Scientist: The target is a bacterial protein containing a cupin 2 conserved barrel domain. Its sequence is: MPKKSYKENLVDKPAYEVGSQQVIKGRQNPTMTFMSNDLVPGSNAYIEIGWIYEMPSPNPHIGIHTHDYPEIVLHIGTDPKNPEYLGGKIEFTVGDEKLVIEKTSALFIPKGVKHGPLTWKSVVKPHIQMVVMPGAGTIKESNPAGYLPSAKNKRKTKRSS

Our starting nanobody, numbered sequentially along the chain, is: QVQLQESGGGLVQAGGSLRLSCAASGRTFGIYAMGWFRQAPGKEREFVATIVKYRDRTYYTDSVKGRFTISRDNAKNTVYLQMNSLKPDDTAVYYCAAKVRTRGASKDENNYQYWGQGTQVTVSS

Structure prediction before any mutation:
């Protein structure tokens, strides 16, 4: 009989998103996935992390989209003496409202709510973007990434509603 | 960017075994998961098994657990499906698929970007 073990619930080596069709200058490439049902069965969340080093290009690189699970977007400053300081300014549209992000923060996006684009207005210090999607990986996804097509790849990219 | 070539299908009697192979070529460094799906005549294609790059974790549909084993040979960029104790209900075209993104369930065929041509498995009674 197999023994229960929690050792494999520790994800100490990320899955890298190496299959992306688009490289985003000024951001970590590839980004890192630290949680999903594929990595830890029963976790019922998708967690992806990426560093922002400088103004991304393209910017924005995520357009308007929706999905049928909620999303939490964190932007995390890297100054441990000033934990609320982000080192950047970001505009992010949720619903019909443009939000301004200038601090270490978490933003909750309810399922089905239109969101994007996400645009950096400045990057003074490196910071971390983390995306948490509760329920992703156990719920059918309509558009897994929401990446905008590059000029080279516009004809190859399909958008789902 | 990724090409998949299945092999190993054929005719076998109930209770027998087959090993399917799927060789990947092209930009294989980006593959996060490789899986097997099958389609019986008159039925929708269904998930059979997948192996995820992270720690070679494996997942199976319930009807094949304990009988089928998926494995990967990283040096050959090849995934295998060892099928034991075959039943007539296992008769189908078996498709290999590759998933190059980490988001989305690896049991859902809609999350796979590259597909092989399929190989026929026929299990006679």
């Amino acid at each position: 009989m197999p023994k229960k073990s929690y050792k494999e619930n520790l994800v100490d080596k990320p899955a890298y998103e190496v299959g992306s069709q688009q490289v985003i200058k000024g951001r970590q490439n590839p980004t890192m996935t630290f949680m999903s049902n594929d990595l830890v069965p029963g976790s019922n969340a998708y967690i992806e992390i990426g560093w922002i080093y400088e103004m991304p290009s393209p910017n924005p690189h995520i357009g308007i989209h929706t999905h049928d699970y909620p999303e939490i977007v964190l932007h995390i400053g890297t100054d441990p003496k000033n934990p609320e300081y982000l080192g950047g300014k970001i505009e992010f549209t949720v619903g019909d409202e443009k939000l301004v992000i200038e601090k270490t923060s978490a933003l909750f996006i309810p399922k089905g709510v239109k969101h994007g684009p996400l645009t950096w207005k400045s990057v003074v210090k490196p910071h971390i973007q983390m995306v948490v999607m509760p329920g992703a990986g156990t719920i059918k996804e309509s558009n897994p990434a929401g990446y905008l097509p590059s000029a080279k790849n516009k004809r190859k990219t399909k958008r789902s509603s | 960017q990724v090409q998949l070539q299945e092999s190993g299908g054929g005719l076998v009697q109930a209770g027998g075994s087959l090993r399917l192979s799927c060789a990947a070529s092209g930009r294989t460094f980006g593959i996060y998961a490789m899986g097997w799906f099958r389609q019986a005549p008159g039925k929708e294609r269904e998930f059979v098994a997948t192996i995820v790059k992270y720690r070679d974790r494996t997942y199976y549909t319930d009807s094949v657990k304990g009988r089928f084993t998926i494995s990967r040979d990283n040096a050959k960029n090849t995934v295998y499906l060892q099928m034991n104790s075959l039943k007539p209900d296992d008769t189908a075209v078996y498709y290999c698929a590759a998933k190059v993104r980490t988001r989305g369930a690896s049991k859902d065929e809609n999350n796979y970007q590259y597909w092989g041509q399929g190989t026929q498995v026929t299990v006679s009674s």

What is the site like?

Colleague: Mostly loops, with a little strand and helix, mixing charged and hydrophobic side chains. All structures and binding effects here are predictions from computer-built interfaces, not measurements. The starting nanobody has no reliable placement on the target.

Scientist: What happens with Y32->K in CDR1, Y59->K in CDR2 and T102->K in CDR3 together?

Colleague: That mutant is predicted to weaken binding, so the start remains the current lead. The lysines add positive charge and remove two aromatic rings, but neither design docks convincingly, so contacts cannot explain the result.

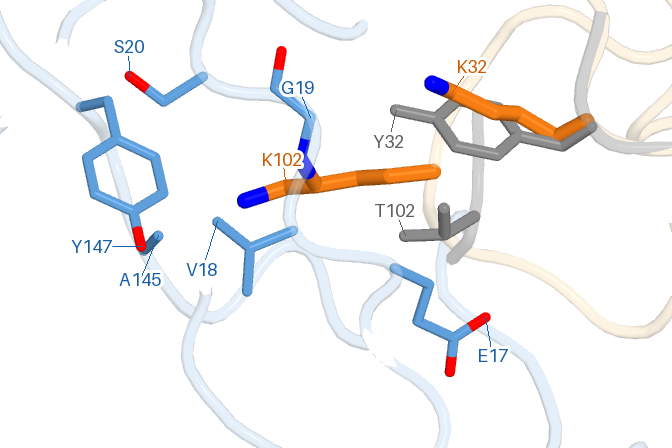
T102->K and Y32->K near target E17, V18 and Y147, with the old binder laid onto the new pose, old side chains gray, new ones orange and target residues blue. The close-ups each come from a single predicted structure, whose polar contacts are dashed; some don't hold up in repeat predictions, and the text doesn't count them.

Scientist: And V100->Y, in CDR3?

Colleague: It too is predicted to weaken binding. A small branched side chain becomes a large aromatic one, and the placement stays uncertain.

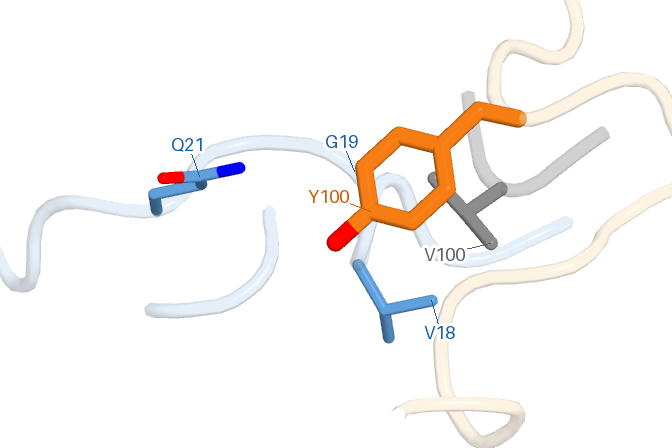
V100->Y with target V18, G19 and Q21.

Scientist: What about T102->H alone?

Colleague: Binding is predicted to weaken. An imidazole replaces threonine's compact hydroxyl-bearing side chain, with no trustworthy contacts before or after.

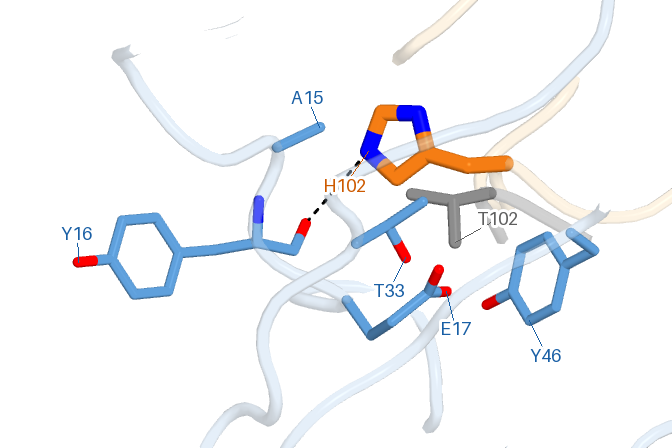
T102->H with target E17, T33 and Y46.

Scientist: Suppose we combine Y32->I, R57->H and R101->H, one in each CDR?

Colleague: The combination is predicted to weaken binding. It gives up a tyrosine and two positive charges, yields no dependable pose, and leaves us unable to blame any single replacement.

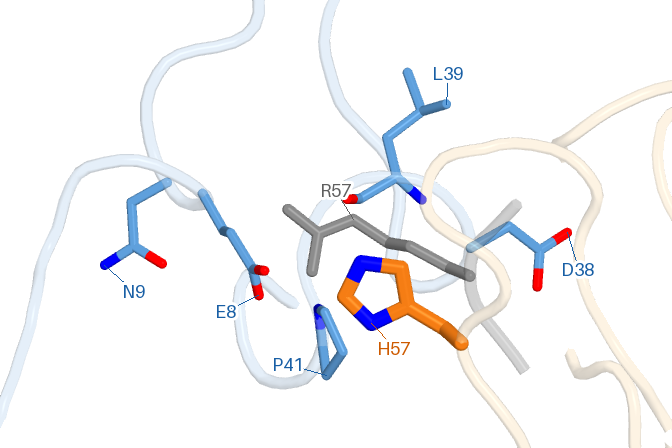
R57->H with target E8, D38 and L39.

Scientist: How does R103->L in CDR3 fare?

Colleague: It is predicted to weaken binding. Leucine is shorter and uncharged, but with the docking unresolved, I cannot say which difference matters.

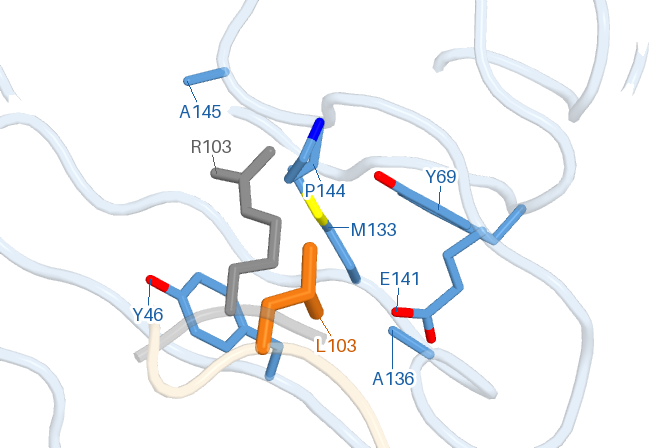
R103->L with target Y46, M133 and E141.

Scientist: And S106->D, further along that loop?

Colleague: Again, the replacement is predicted to weaken binding. It introduces negative charge, though there is no credible interface in which to judge that.

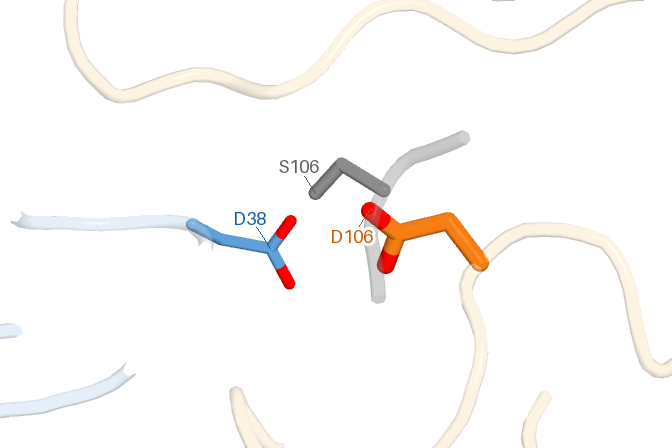
S106->D with target D38.

Scientist: What does V52->Y do in CDR2?

Colleague: The larger residue is predicted to weaken binding, and the nanobody still lacks a clear position. We keep the starting sequence.

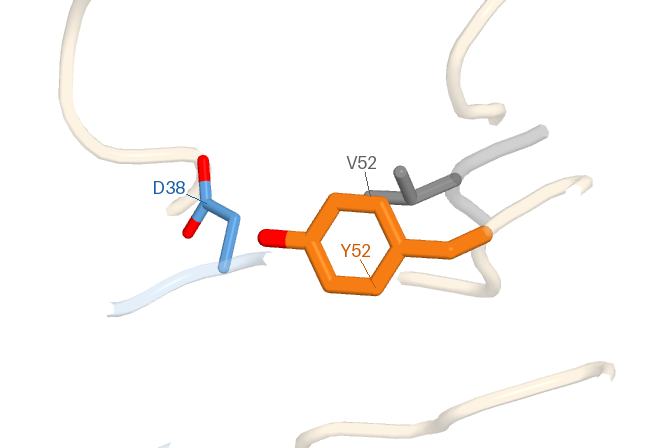
V52->Y with target D38.

Scientist: What about N111->M in CDR3?

Colleague: This is predicted to strengthen binding, and it becomes the current lead. Where the asparagine had no assignable contacts, methionine now rests against target E141 and P144 in a credible pose. Its flexible, nonpolar side chain plausibly suits the proline ring and the carbon portion of the glutamate.

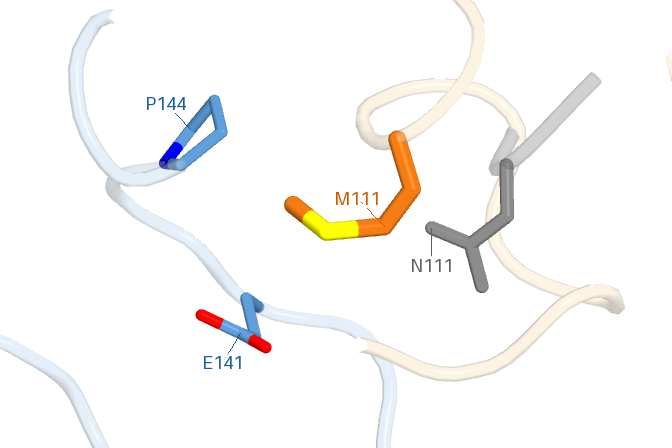
N111->M with target E141 and P144.

Scientist: With M111 in place, what does Y32->H do?

Colleague: It is predicted to weaken binding sharply. In the current lead, binder Y32 hydrogen-bonds to target D38 and packs against it. With histidine, the whole pose becomes uncertain, suggesting that the tyrosine helps position this version of the nanobody.

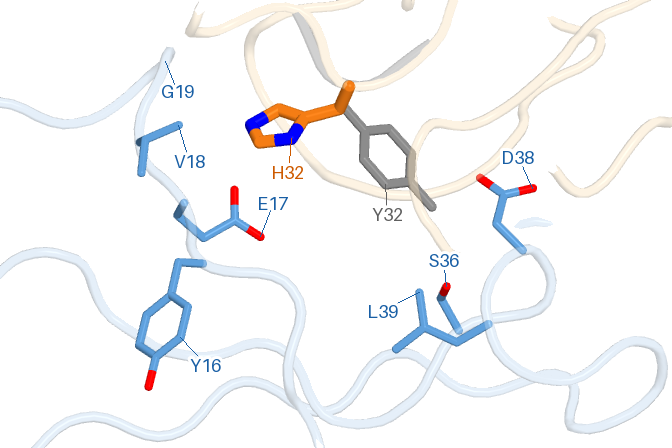
Y32->H with target E17, S36 and D38, the mutant laid onto the earlier design's pose.

Scientist: And G30->S, also in CDR1?

Colleague: Serine is predicted to strengthen binding, so it joins M111 in the current lead. Both glycine and serine only graze target V18 and G19, so contacts do not explain the gain. Serine might restrain a flexible loop.

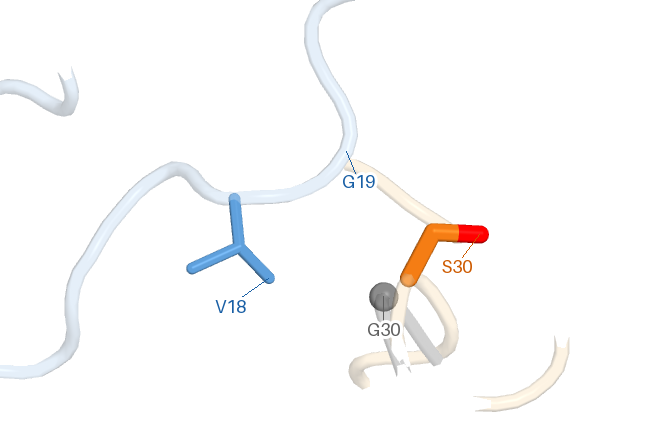
G30->S with target V18 and G19.

Scientist: What does Y32->H do alongside S30?

Colleague: Once more, it is predicted to weaken binding greatly. Tyrosine's hydrogen bond and packing with target D38 give way to an unreliable pose. S30 is not enough to accommodate histidine.

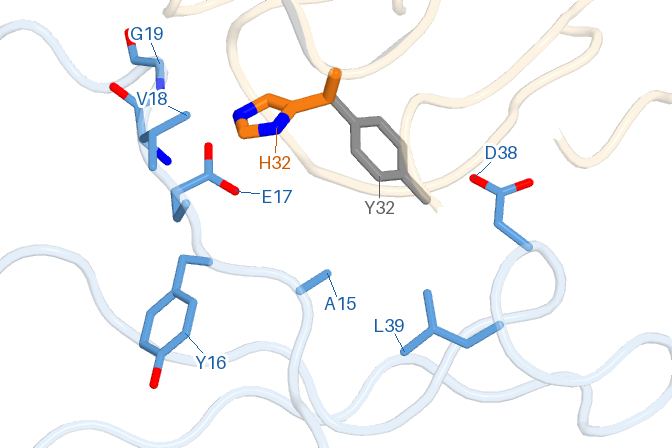
Y32->H with target V18, D38 and L39, the mutant laid onto the earlier design's pose.

Scientist: How about Y54->N in CDR2?

Colleague: Binding is predicted to weaken substantially. Binder Y54 lies against target L39, whereas the asparagine mutant has no convincing placement. A small polar amide is probably a poor substitute for a broad ring beside leucine.

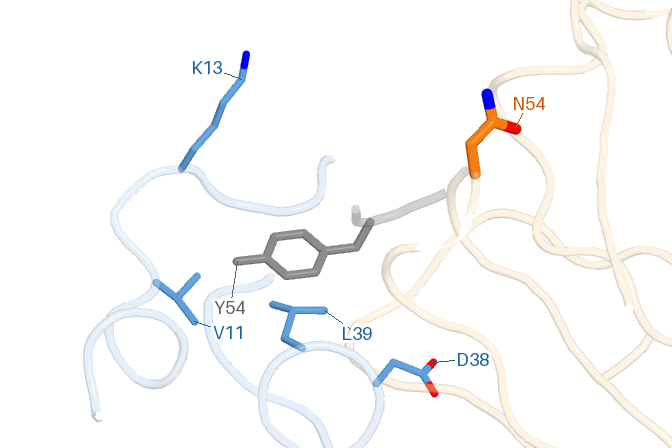
Y54->N with target V11 and L39, the mutant laid onto the earlier design's pose.

Scientist: What happens with S30->Y?

Colleague: It is predicted to leave binding about the same, so S30 stays. Tyrosine packs against target V18 and G19, which serine merely brushes. Elsewhere, binder R103 gains a salt bridge to target E141, and binder E109 meets target K140. Extra contacts need not bring a net benefit.

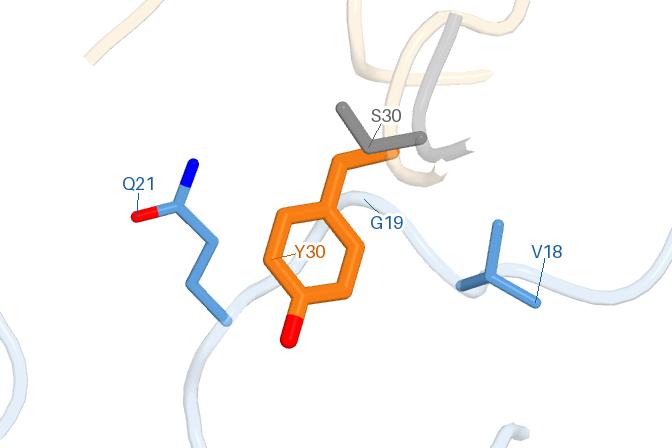
S30->Y with target V18, G19 and Q21.

Scientist: And Y32->H together with R57->L in CDR2 and A105->S in CDR3?

Colleague: This mutant is predicted to strengthen binding greatly, and all three replacements enter the current lead. H32 keeps the hydrogen bond to target D38 but loses tyrosine's packing. R57 had a salt bridge to target E8 and a hydrogen bond to the backbone of target L39. L57 instead packs against L39, a natural hydrophobic pairing. S105 sits against target G137, as alanine did. Binder S106 also gains a backbone hydrogen bond to D38, and binder E109 gains packing with target K140.

Histidine alone was unfavorable, so its effect seems to depend on the accompanying replacements. None can take the credit individually.

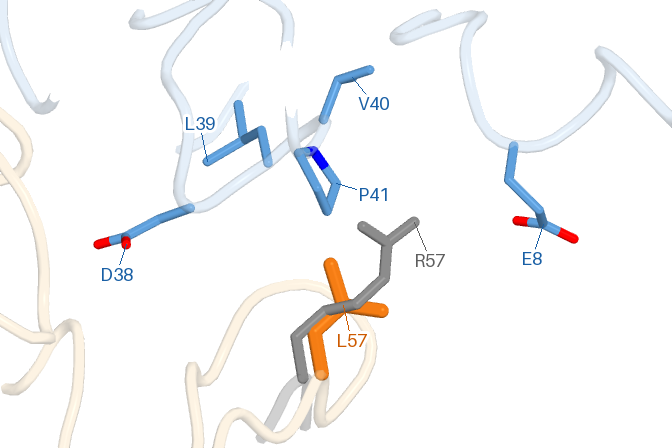
R57->L with target E8, D38 and L39.

Scientist: What about Y54->L, T102->L and N110->Q, across CDR2 and CDR3?

Colleague: Together they are predicted to weaken binding markedly, so the current lead stands. Binder Y54 covers target V11 and L39, while leucine reaches only L39. Binder T102 hydrogen-bonds to target E17, T33 and Y46. Leucine keeps the backbone bond to E17 and the packing on E17 and T33, and adds packing on target A15 and Y16, but has no hydroxyl for that polar network. Q110 still touches target K140 but loses asparagine's bond to the backbone of target E141.

The pose also shifts. Binder R27, F29 and R55 gain contacts, while binder Y59 and D108 lose hydrogen bonds to the target backbone and binder R101 stops packing on E17. Lost polar anchoring is a plausible cause, though the replacements cannot be separated.

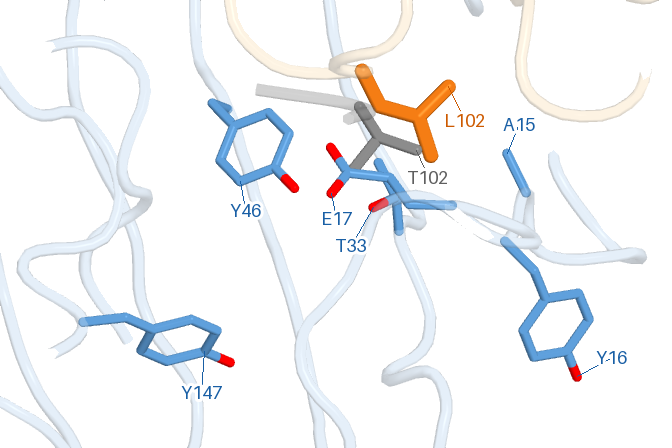
T102->L with target E17, T33 and Y46.

Scientist: Which design is best overall?

Colleague: The one carrying G30->S, Y32->H, R57->L, A105->S and N111->M. It has a confidently modelled interface and is predicted to bind far more strongly than the start. Its sequence is: QVQLQESGGGLVQAGGSLRLSCAASGRTFSIHAMGWFRQAPGKEREFVATIVKYRDLTYYTDSVKGRFTISRDNAKNTVYLQMNSLKPDDTAVYYCAAKVRTRGSSKDENMYQYWGQGTQVTVSS

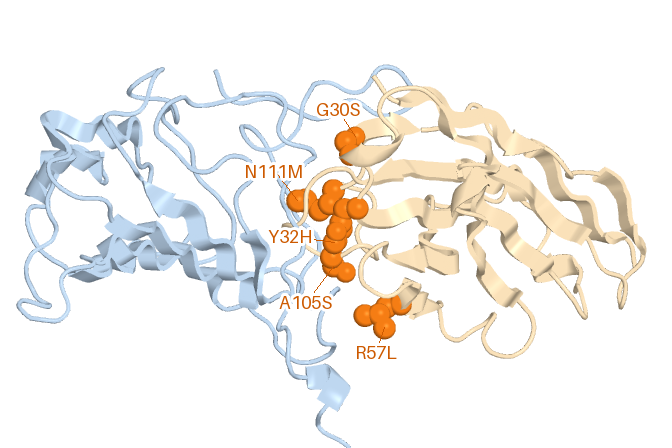
The whole final complex, with the target pale blue, the binder pale orange and side chains that differ from the start as orange spheres.

Scientist: So what does this target want from a binder?

Colleague: The predictions favor hydrogen-bonding groups around target D38, supplied by binder H32, Y59 and S106, with V52 packing alongside. Target V11 and L39 suit nonpolar cover, from an aromatic ring at binder 54 and, in the best combination, leucine at 57.

CDR3 carries much of the rest. Binder R101 forms a salt bridge with target E17, the small hydroxyl-bearing T102 links E17, T33 and Y46, and R103 lies along Y46, M133 and Y147. Binder D108 and N110 hydrogen-bond to the backbone of target E141, E109 pairs with K140, and a flexible hydrophobic residue at binder 111 covers E141, P144 and Y147. Many of these roles come from the modelled structure alone.

The predictions argue against shrinking Y54, putting larger residues at 102, or introducing H32 without its accompanying replacements. Extra bulk at 30 offers no clear advantage.